# An antibody Fv against an Xre/MbcA/ParS-like antitoxin domain

The binder covers a surface of helices and loops in the C-terminal part of its target, a Cyclobacteriaceae protein containing an antitoxin Xre/MbcA/ParS-like toxin-binding domain. All structures and binding effects here are computed, not measured, and may be mistaken.

Target: MKNYSEKFETLTKDKFQNIMEEPMDIYLVANQGLAASFLSKFKEAFSLGLSQIAAILSSSEPTLYRRIKENKSLPKQEAIKLLEATDMFFHGEEVIGSKENFFKWMELPNTALGGLTPMEVISYPEGISKVRDLLHRIEYGVYS

Starting Fv: VH: DVQLQESGPSLVKPSQTLSLTCSVTGDSITSKYWSWIRKFPGNRLEYMGYVANDGGTAYNPSLKSRISITRDTSKNQYYLDLNSVTTEDTATYYCANQPFNYWGQGTLVTVSA VL: DIVLTQSPATLSVTPGNSVSLSCRASQSVYQLLHWYQQKSHESPRLLIKAVFILQSGIPSRFSGSGSGTDFTLSINSVETEDFGMYFCQQVNSQPLTFGGGTKLEIK

Predicted starting complex, target first:
């Protein structure tokens, strides 16, 4: 897992307080508290609708809207999944070659995912990991 | 704006080591996987192996320990060494990133007694 | 190793007509297959990743289809710049392998 902290801050024009260098860094950032305003940065950075983000987080639009309005720390489970999705999305943009092509690929049914789309799969338990493994195979031809 | 360029000898004698350099500009070699591919007479392409962003390597088993891929991050270069060459190693050698969207121009290496 | 068999070996076409190039894998590679074009004295050019993903700068007349073991590259209304060699590549298993190629030539 690459450290995308500086890349994400550059892309979203926001500063992380911590540098994520290792996979465990996601859990450390989530444990310190990830502000709900990160939801807005994530939405803007990846041009996603709030309903799509709710599906990724196993949450609802009204819940996410309230979290943004109150601007408190996200629940740890939501923070972890949001950071994992961010990391995977940056990796996917790099592997597929562009943001536009990556998100088109995310909406295509994929036989390696049993005919589901990558976007559908990331809402399931372990789904982000499965899509990350598929991206690794596209990039290198190895099982990660 | 990523560019790769192969350099090295165009003629190598049998039993010697073929050594090639790939010079990379426009990106850091620590940010991607970097590979060698060769094209034999008759248009057959063979994937030879890679050096990863962390310096780890993997090789096509068909090359049976004859192959070594190394890098020098300070020069932003990576290298191919192919030992104990024969005339069957005559090919055009390409360097490329993975996932294969940037390729060098290719360099023909002839193995001849 | 996974063997990729491309057919036909040579395809002669008049510009303006459409063609389909076949790539068949010896075992399933799911959708982990790429297509390349190589013109004389040039390096390979990536056209399509993972069966469907048209790369930046590649004309929309190129498209890919298939899954599992049978794959097709389609070129709708061939233009003179399209003549050359076409290769498929599987990225499902190491070692990564290429097909033997199809030569697309003017008729």
């Amino acid at each position: 897992m690459k450290n995308y902290s500086e890349k994400f801050e550059t892309l979203t024009k926001d500063k992380f307080q911590n540098i994520m260098e290792e996979p465990m860094d996601i859990y450390l950032v989530a444990n310190q508290g990830l502000a709900a305003s990160f939801l807005s940065k994530f939405k803007e950075a990846f041009s996603l609708g709030l309903s799509q983000i709710a599906a990724i987080l196993s949450s609802s639009e009204p819940t996410l809207y309230r979290r943004i309005k109150e601007n408190k720390s996200l629940p740890k489970q939501e923070a972890i999944k949001l950071l994992e999705a961010t990391d995977m999305f940056f990796h996917g943009e790099e592997v597929i070659g562009s943001k536009e092509n990556f998100f088109k690929w995310m909406e295509l049914p994929n036989t390696a995912l049993g005919g589901l789309t990558p976007m559908e799969v990331i809402s399931y338990p372990e789904g982000i990991s499965k899509v990350r493994d598929l991206l690794h195979r596209i990039e290198y031809g190895v099982y990660s | 704006d990523v560019q790769l360029q192969e350099s090295g000898p165009s003629l190598v004698k049998p039993s010697q080591t073929l050594s090639l350099t790939c010079s990379v500009t426009g990106d850091s070699i620590t940010s991607k996987y970097w590979s060698w591919i060769r094209k034999f007479p008759g248009n057959r392409l063979e994937y030879m192996g890679y050096v990863a962003n962390d310096g780890g390597t993997a090789y096509n088993p068909s090359l049976k320990s004859r192959i070594s891929i190394t890098r020098d991050t300070s020069k932003n270069q990576y290298y191919l060494d192919l030992n104990s060459v024969t005339t069957e190693d005559t090919a055009t050698y390409y360097c490329a990133n993975q996932p294969f969207n940037y390729w060098g121009q290719g360099t023909l290496v002839t193995v001849s007694a | 190793d996974i063997v990729l068999t491309q057919s036909p070996a040579t395809l002669s076409v008049t510009p303006g007509n459409s063609v389909s190039l076949s790539c068949r894998a010896s075992q399933s590679v799911y959708q982990l297959l790429h297509w390349y074009q190589q013109k004389s004295h040039e390096s390979p050019r990536l056209l399509i990743k993972a069966v469907f993903i048209l790369q930046s700068g590649i004309p929309s007349r190129f498209s890919g289809s298939g899954s599992g073991t049978d794959f097709t590259l389609s070129i709708n209304s061939v233009e003179t710049e399209d003549f050359g060699m076409y290769f498929c590549q599987q990225v499902n298993s190491q070692p990564l392998t290429f097909g033997g190629g199809t030569k697309l030539e003017i008729k």

Numbering is sequential along each chain. Binder residues are marked heavy or light, and unmarked residues are the target's. Each mutant is built on and compared with the baseline, the best design so far.

## CDR-L2 beside W105 and L108

Light I53V + S56G underperforms in silico. Light I53 rests against I96 and W105, while light S56 has no steady contact, and the mutant cannot be placed confidently. Valine may be too short for this hydrophobic patch, though glycine could also loosen the loop.

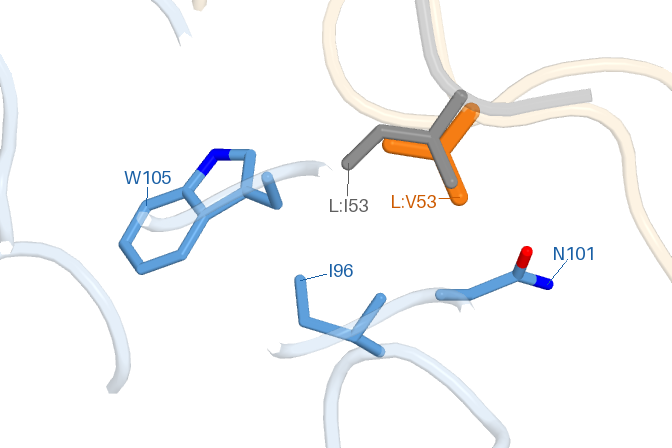
Light I53V beside target I96, N101 and W105, with the old side chain gray, the new one orange and target residues blue, as in all the close-ups. Dashes in these pictures mark polar contacts in a single prediction; the text follows the consensus of the predictions, so the two can differ.

Light F52R is a poorer predicted binder. The phenylalanine lies against L108, and with arginine the pose becomes uncertain. A charged group is probably a poor partner for leucine.

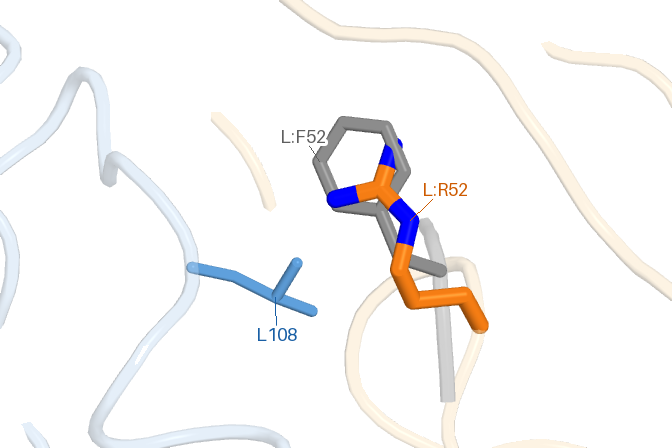
Light F52R beside target L108.

## Around I138 and E139

With heavy P99L, computed binding goes down sharply. This CDR-H3 proline sits against E139, and the mutant has no reliable pose. Leucine may be too bulky, or the short loop may need proline's rigidity.

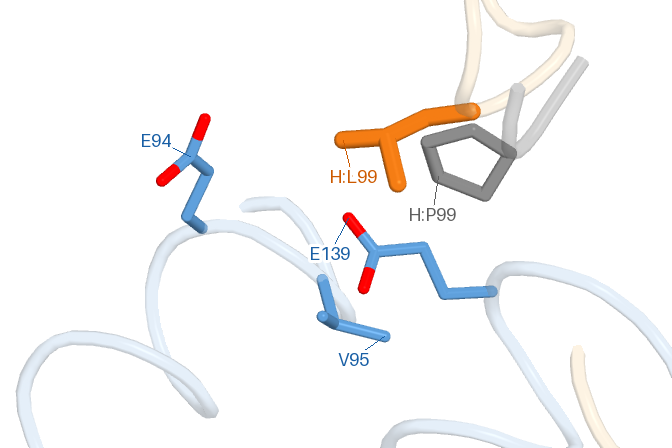
Heavy P99L with target E94, V95 and E139.

Light A50R also underperforms badly in silico. The alanine tucks against I138, and its replacement leaves the complex unresolved. A long, charged side chain likely cannot fit this hydrophobic spot.

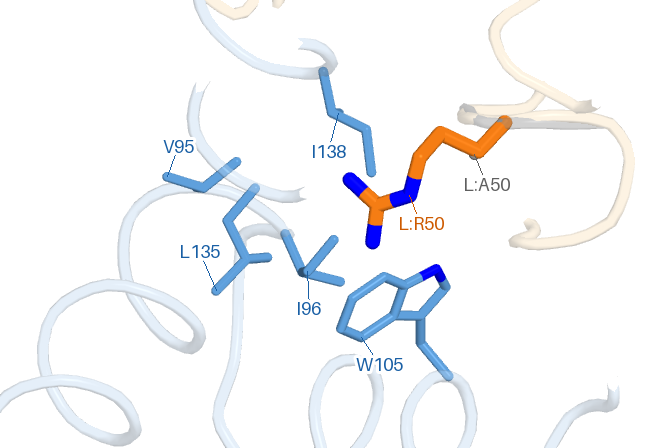
Light A50R, laid onto the earlier design's pose, with target V95, I96, W105, L135 and I138.

Light V91T + S93K is a far better predicted binder and becomes the baseline. Light V91 only grazes R137, I138 and G141, whereas threonine packs against I138 and hydrogen-bonds to the backbone of R137 and I138. Light K93 merely brushes V142, where serine had no steady contact. Elsewhere, light K49 gains packing on I96 and I138, and light I53 trades I96 for K104. Adding a hydroxyl without adding bulk plausibly explains the gain, but neither mutation is tested alone.

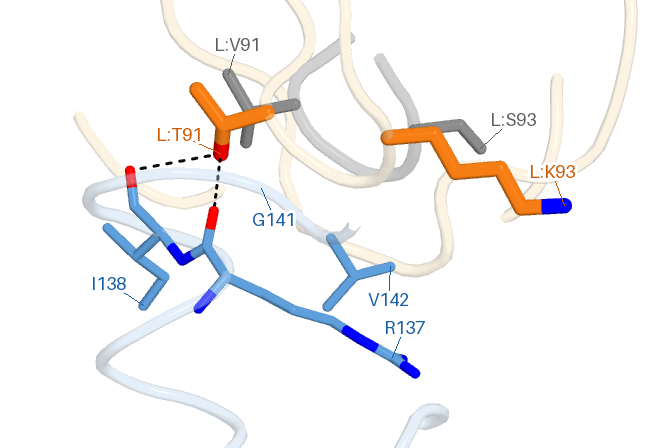
Light V91T + S93K with target R137, I138, G141 and V142.

## The target's tail and nearby contacts

Heavy Y33R + light F52L leaves computed binding about level, so the baseline stays. Heavy R33 keeps the tyrosine's packing on Y140 and adds a salt bridge to E139. Light L52 still meets L108, but light Q31 loses its hydrogen bond to N110. Gains and losses may cancel.

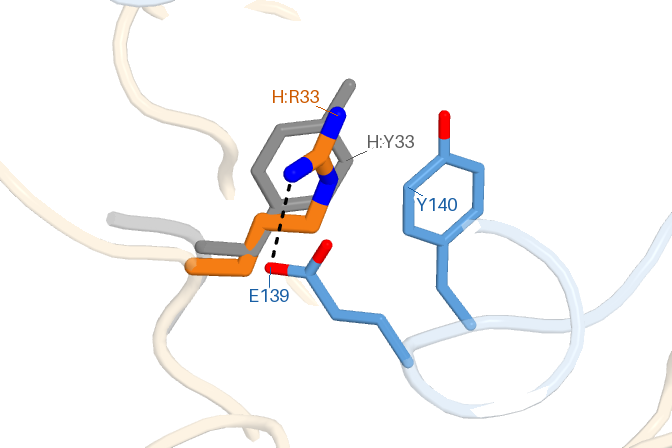
Heavy Y33R with target E139 and Y140.

Computed binding drops steeply with light L32P + N92L. In the baseline, light L32 lies across L134, R137 and I138, and light N92 makes a backbone-to-backbone hydrogen bond with V142. No dependable pose remains. Proline could distort CDR-L1, and leucine removes a polar group near R137.

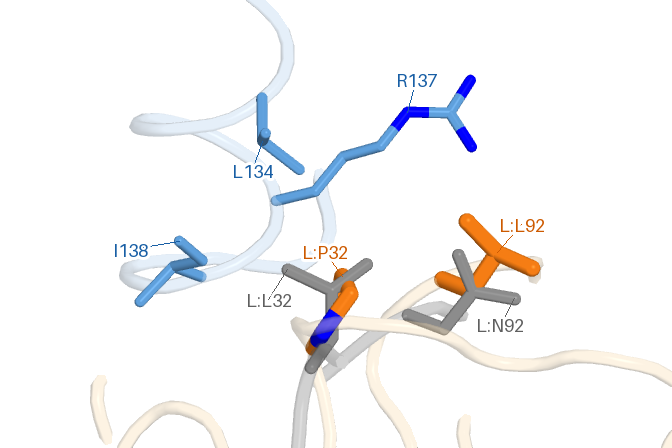
Light L32P + N92L with target L134, R137 and I138.

Light N92R alone is a much poorer predicted binder, again without a trustworthy pose. Arginine could in principle keep the backbone bond to V142, so the side chain is the likely problem. Asparagine hydrogen-bonds to R137 in the starting design, a role that suits neither arginine nor leucine.

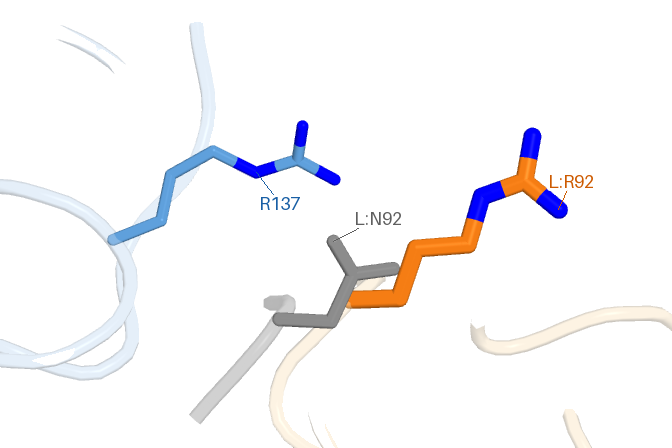
Light N92R beside target R137.

## Heavy CDR-H1 and the light chain's hydrophobic contacts

Heavy T30R outperforms the baseline in silico and is carried forward. Neither threonine nor arginine touches the target steadily. Heavy P99 loses its packing on E139, and light K49 its hydrogen bond to the V95 backbone. The contacts do not explain the gain.

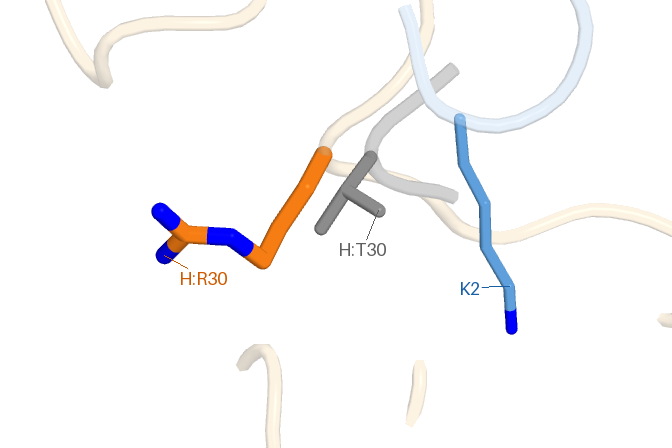
Heavy T30R with target K2.

For light L32V + I53Y, computed binding goes down. Light V32 keeps R137 and I138 but no longer reaches L134. Light Y53 adds I96 and L108 to the isoleucine's contacts with N101, K104 and W105. Hydrogen bonds appear from light S67 to T111 and light T91 to G141, and light N92 packs on R137. However, light F52 loses L108, and light Q31 its bonds to the P109 and T111 backbone. The larger ring may displace useful neighbors, though the shortened light 32 could also be responsible.

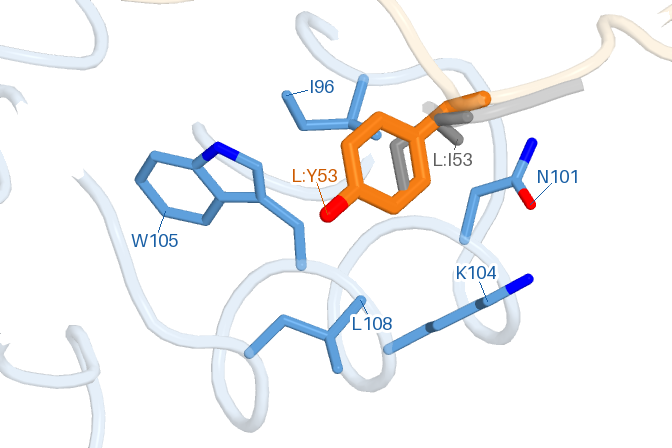
Light I53Y with target I96, N101, K104, W105 and L108.

Light F52R, tried on this newer baseline, underperforms severely in silico. Removing the ring from L108 again leaves the binder's placement uncertain, supporting a preference for a nonpolar partner there.

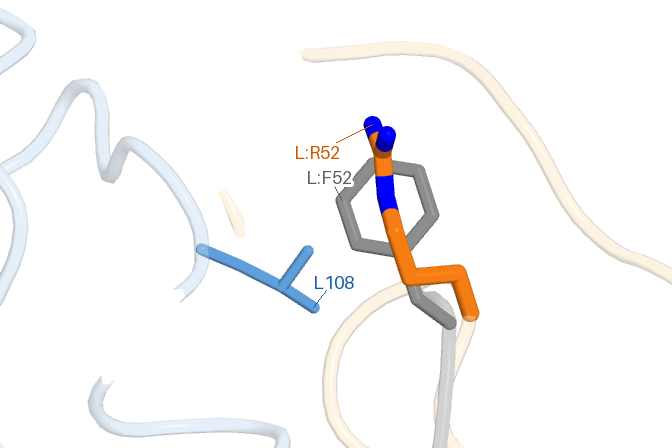
Light F52R beside target L108.

## The T111 loop, E94 and Y140

Heavy K32R + light Q31E is a better predicted binder and takes over as the baseline. Heavy R32 preserves the lysine's salt bridge to E94. Light Q31 packs on N110 and hydrogen-bonds to it and to the P109 and T111 backbone. Glutamate instead concentrates on T111, packing against it and bonding to both its backbone and side chain. A carboxylate is a good acceptor for threonine's hydroxyl and amide, but the gain may come from either mutation.

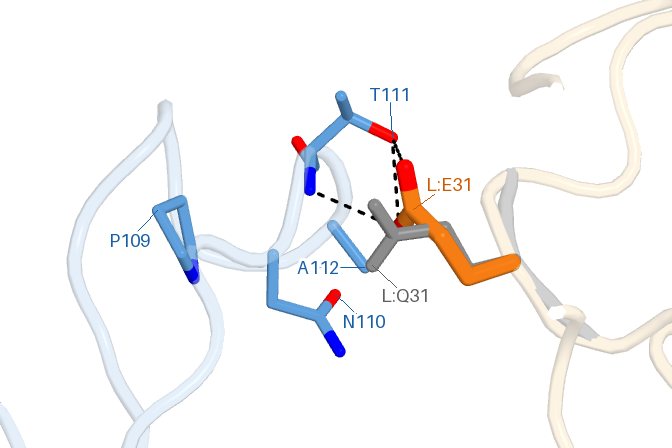
Light Q31E with target P109, N110, T111 and A112.

Light E31N + L32Y sends computed binding far down. The shorter asparagine only skims P109, N110 and T111, losing the hydrogen bonds to T111. Light Y32 adds L134 to the leucine's contacts with R137 and I138. That gain, a heavy D27 salt bridge to K2 and a light T91 backbone bond to G141 do not compensate. The lost hold on T111 is a likely cause, although tyrosine's bulk may contribute.

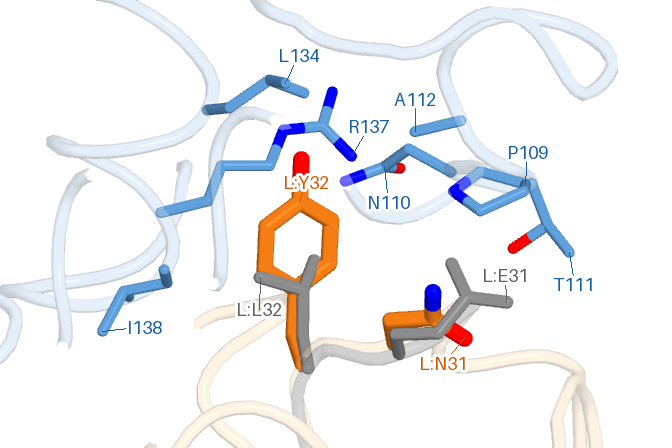
Light E31N + L32Y with target P109, N110, T111, A112, L134, R137 and I138.

Heavy Y50I + light F52M underperforms in silico. Heavy Y50 packs on Y140 and hydrogen-bonds to Y143, while isoleucine hardly reaches Y140. Heavy Q98 also lets go of E139, although heavy P99 regains it and light K49 recovers its bond to V95. Since light M52 keeps L108, losing the tyrosine's ring and hydroxyl is the likelier cost.

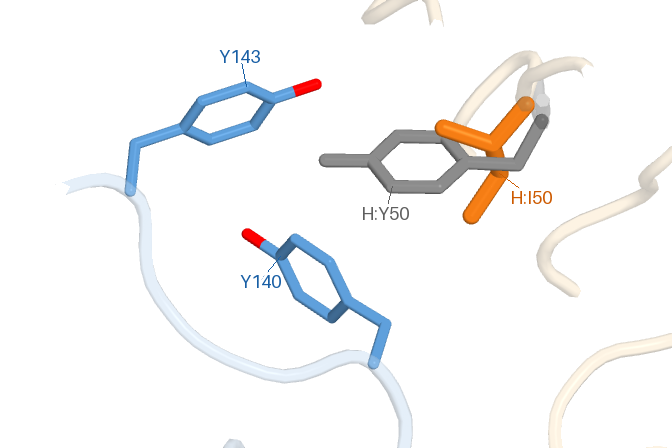
Heavy Y50I with target Y140 and Y143.

Light Y30F + F52I is a poorer predicted binder. Light F30 still lies on T111 and A112, and light I52 on L108. These unchanged contacts do not reveal whether the missing hydroxyl or the missing ring matters.

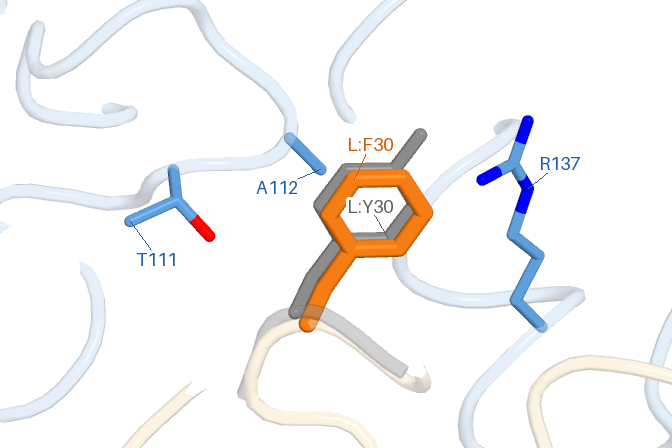
Light Y30F with target T111, A112 and R137.

With heavy R32P + light Y30W, computed binding falls a long way. Heavy P32 touches Y140 but forfeits the E94 salt bridge, while light W30 keeps T111 and A112 and adds R137. The pose shifts: heavy Y50 leaves Y140, heavy A58 leaves Y143, and heavy Q98 moves its hydrogen bond from the E139 backbone to that of Y140. Heavy P99 picks up Y140, and light K49 bonds to the I138 backbone. The lost charge, proline's constraint or tryptophan's size could each upset the fit.

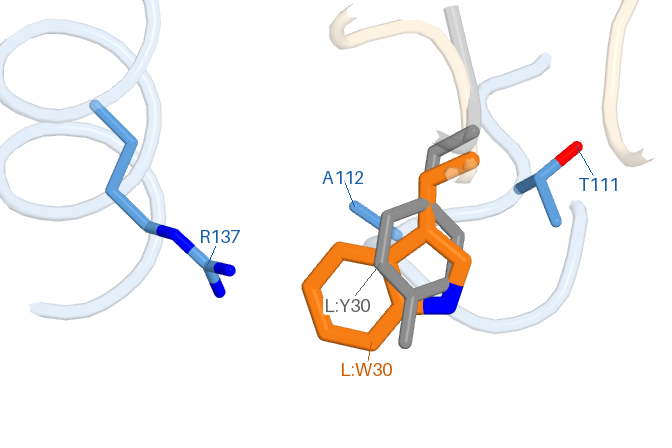
Light Y30W with target T111, A112 and R137.

## The whole interface

The best design carries heavy T30R + K32R and light Q31E + V91T + S93K. It is a far better predicted binder than the starting Fv, with a confidently modelled interface.

Final Fv: VH: DVQLQESGPSLVKPSQTLSLTCSVTGDSIRSRYWSWIRKFPGNRLEYMGYVANDGGTAYNPSLKSRISITRDTSKNQYYLDLNSVTTEDTATYYCANQPFNYWGQGTLVTVSA VL: DIVLTQSPATLSVTPGNSVSLSCRASQSVYELLHWYQQKSHESPRLLIKAVFILQSGIPSRFSGSGSGTDFTLSINSVETEDFGMYFCQQTNKQPLTFGGGTKLEIK

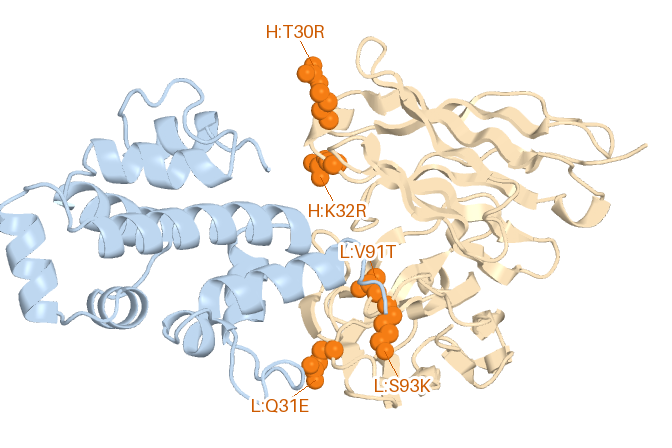
The final complex, with the target pale blue, the binder pale orange and side chains that differ from the start as orange spheres.

## What this target wants

The predictions favor close-fitting nonpolar side chains on the target's hydrophobic residues: leucine at light 32 against I138, a small residue at light 50, phenylalanine or perhaps leucine at light 52 against L108, and isoleucine at light 53 against W105. The tail is held by heavy Y33 and Y50 on Y140, heavy Q98 on E139, and light N92 and Q94 along V142. Arginine appears tolerable at heavy 33.

Among polar contacts, they favor threonine at light 91 for the R137 backbone, glutamate at light 31 for T111, and a positive charge at heavy 32 for E94, though all three are inferred from paired mutations. Arginine at heavy 30 is favored without an evident contact.

They argue against arginine at light 50, 52 or 92 and leucine in place of heavy P99. Less certainly, they disfavor proline at heavy or light 32, shortening light 31, and replacing the tyrosines at heavy 50 and light 30. Extra contacts are no guide by themselves, since several mutants gain them while computed binding goes down.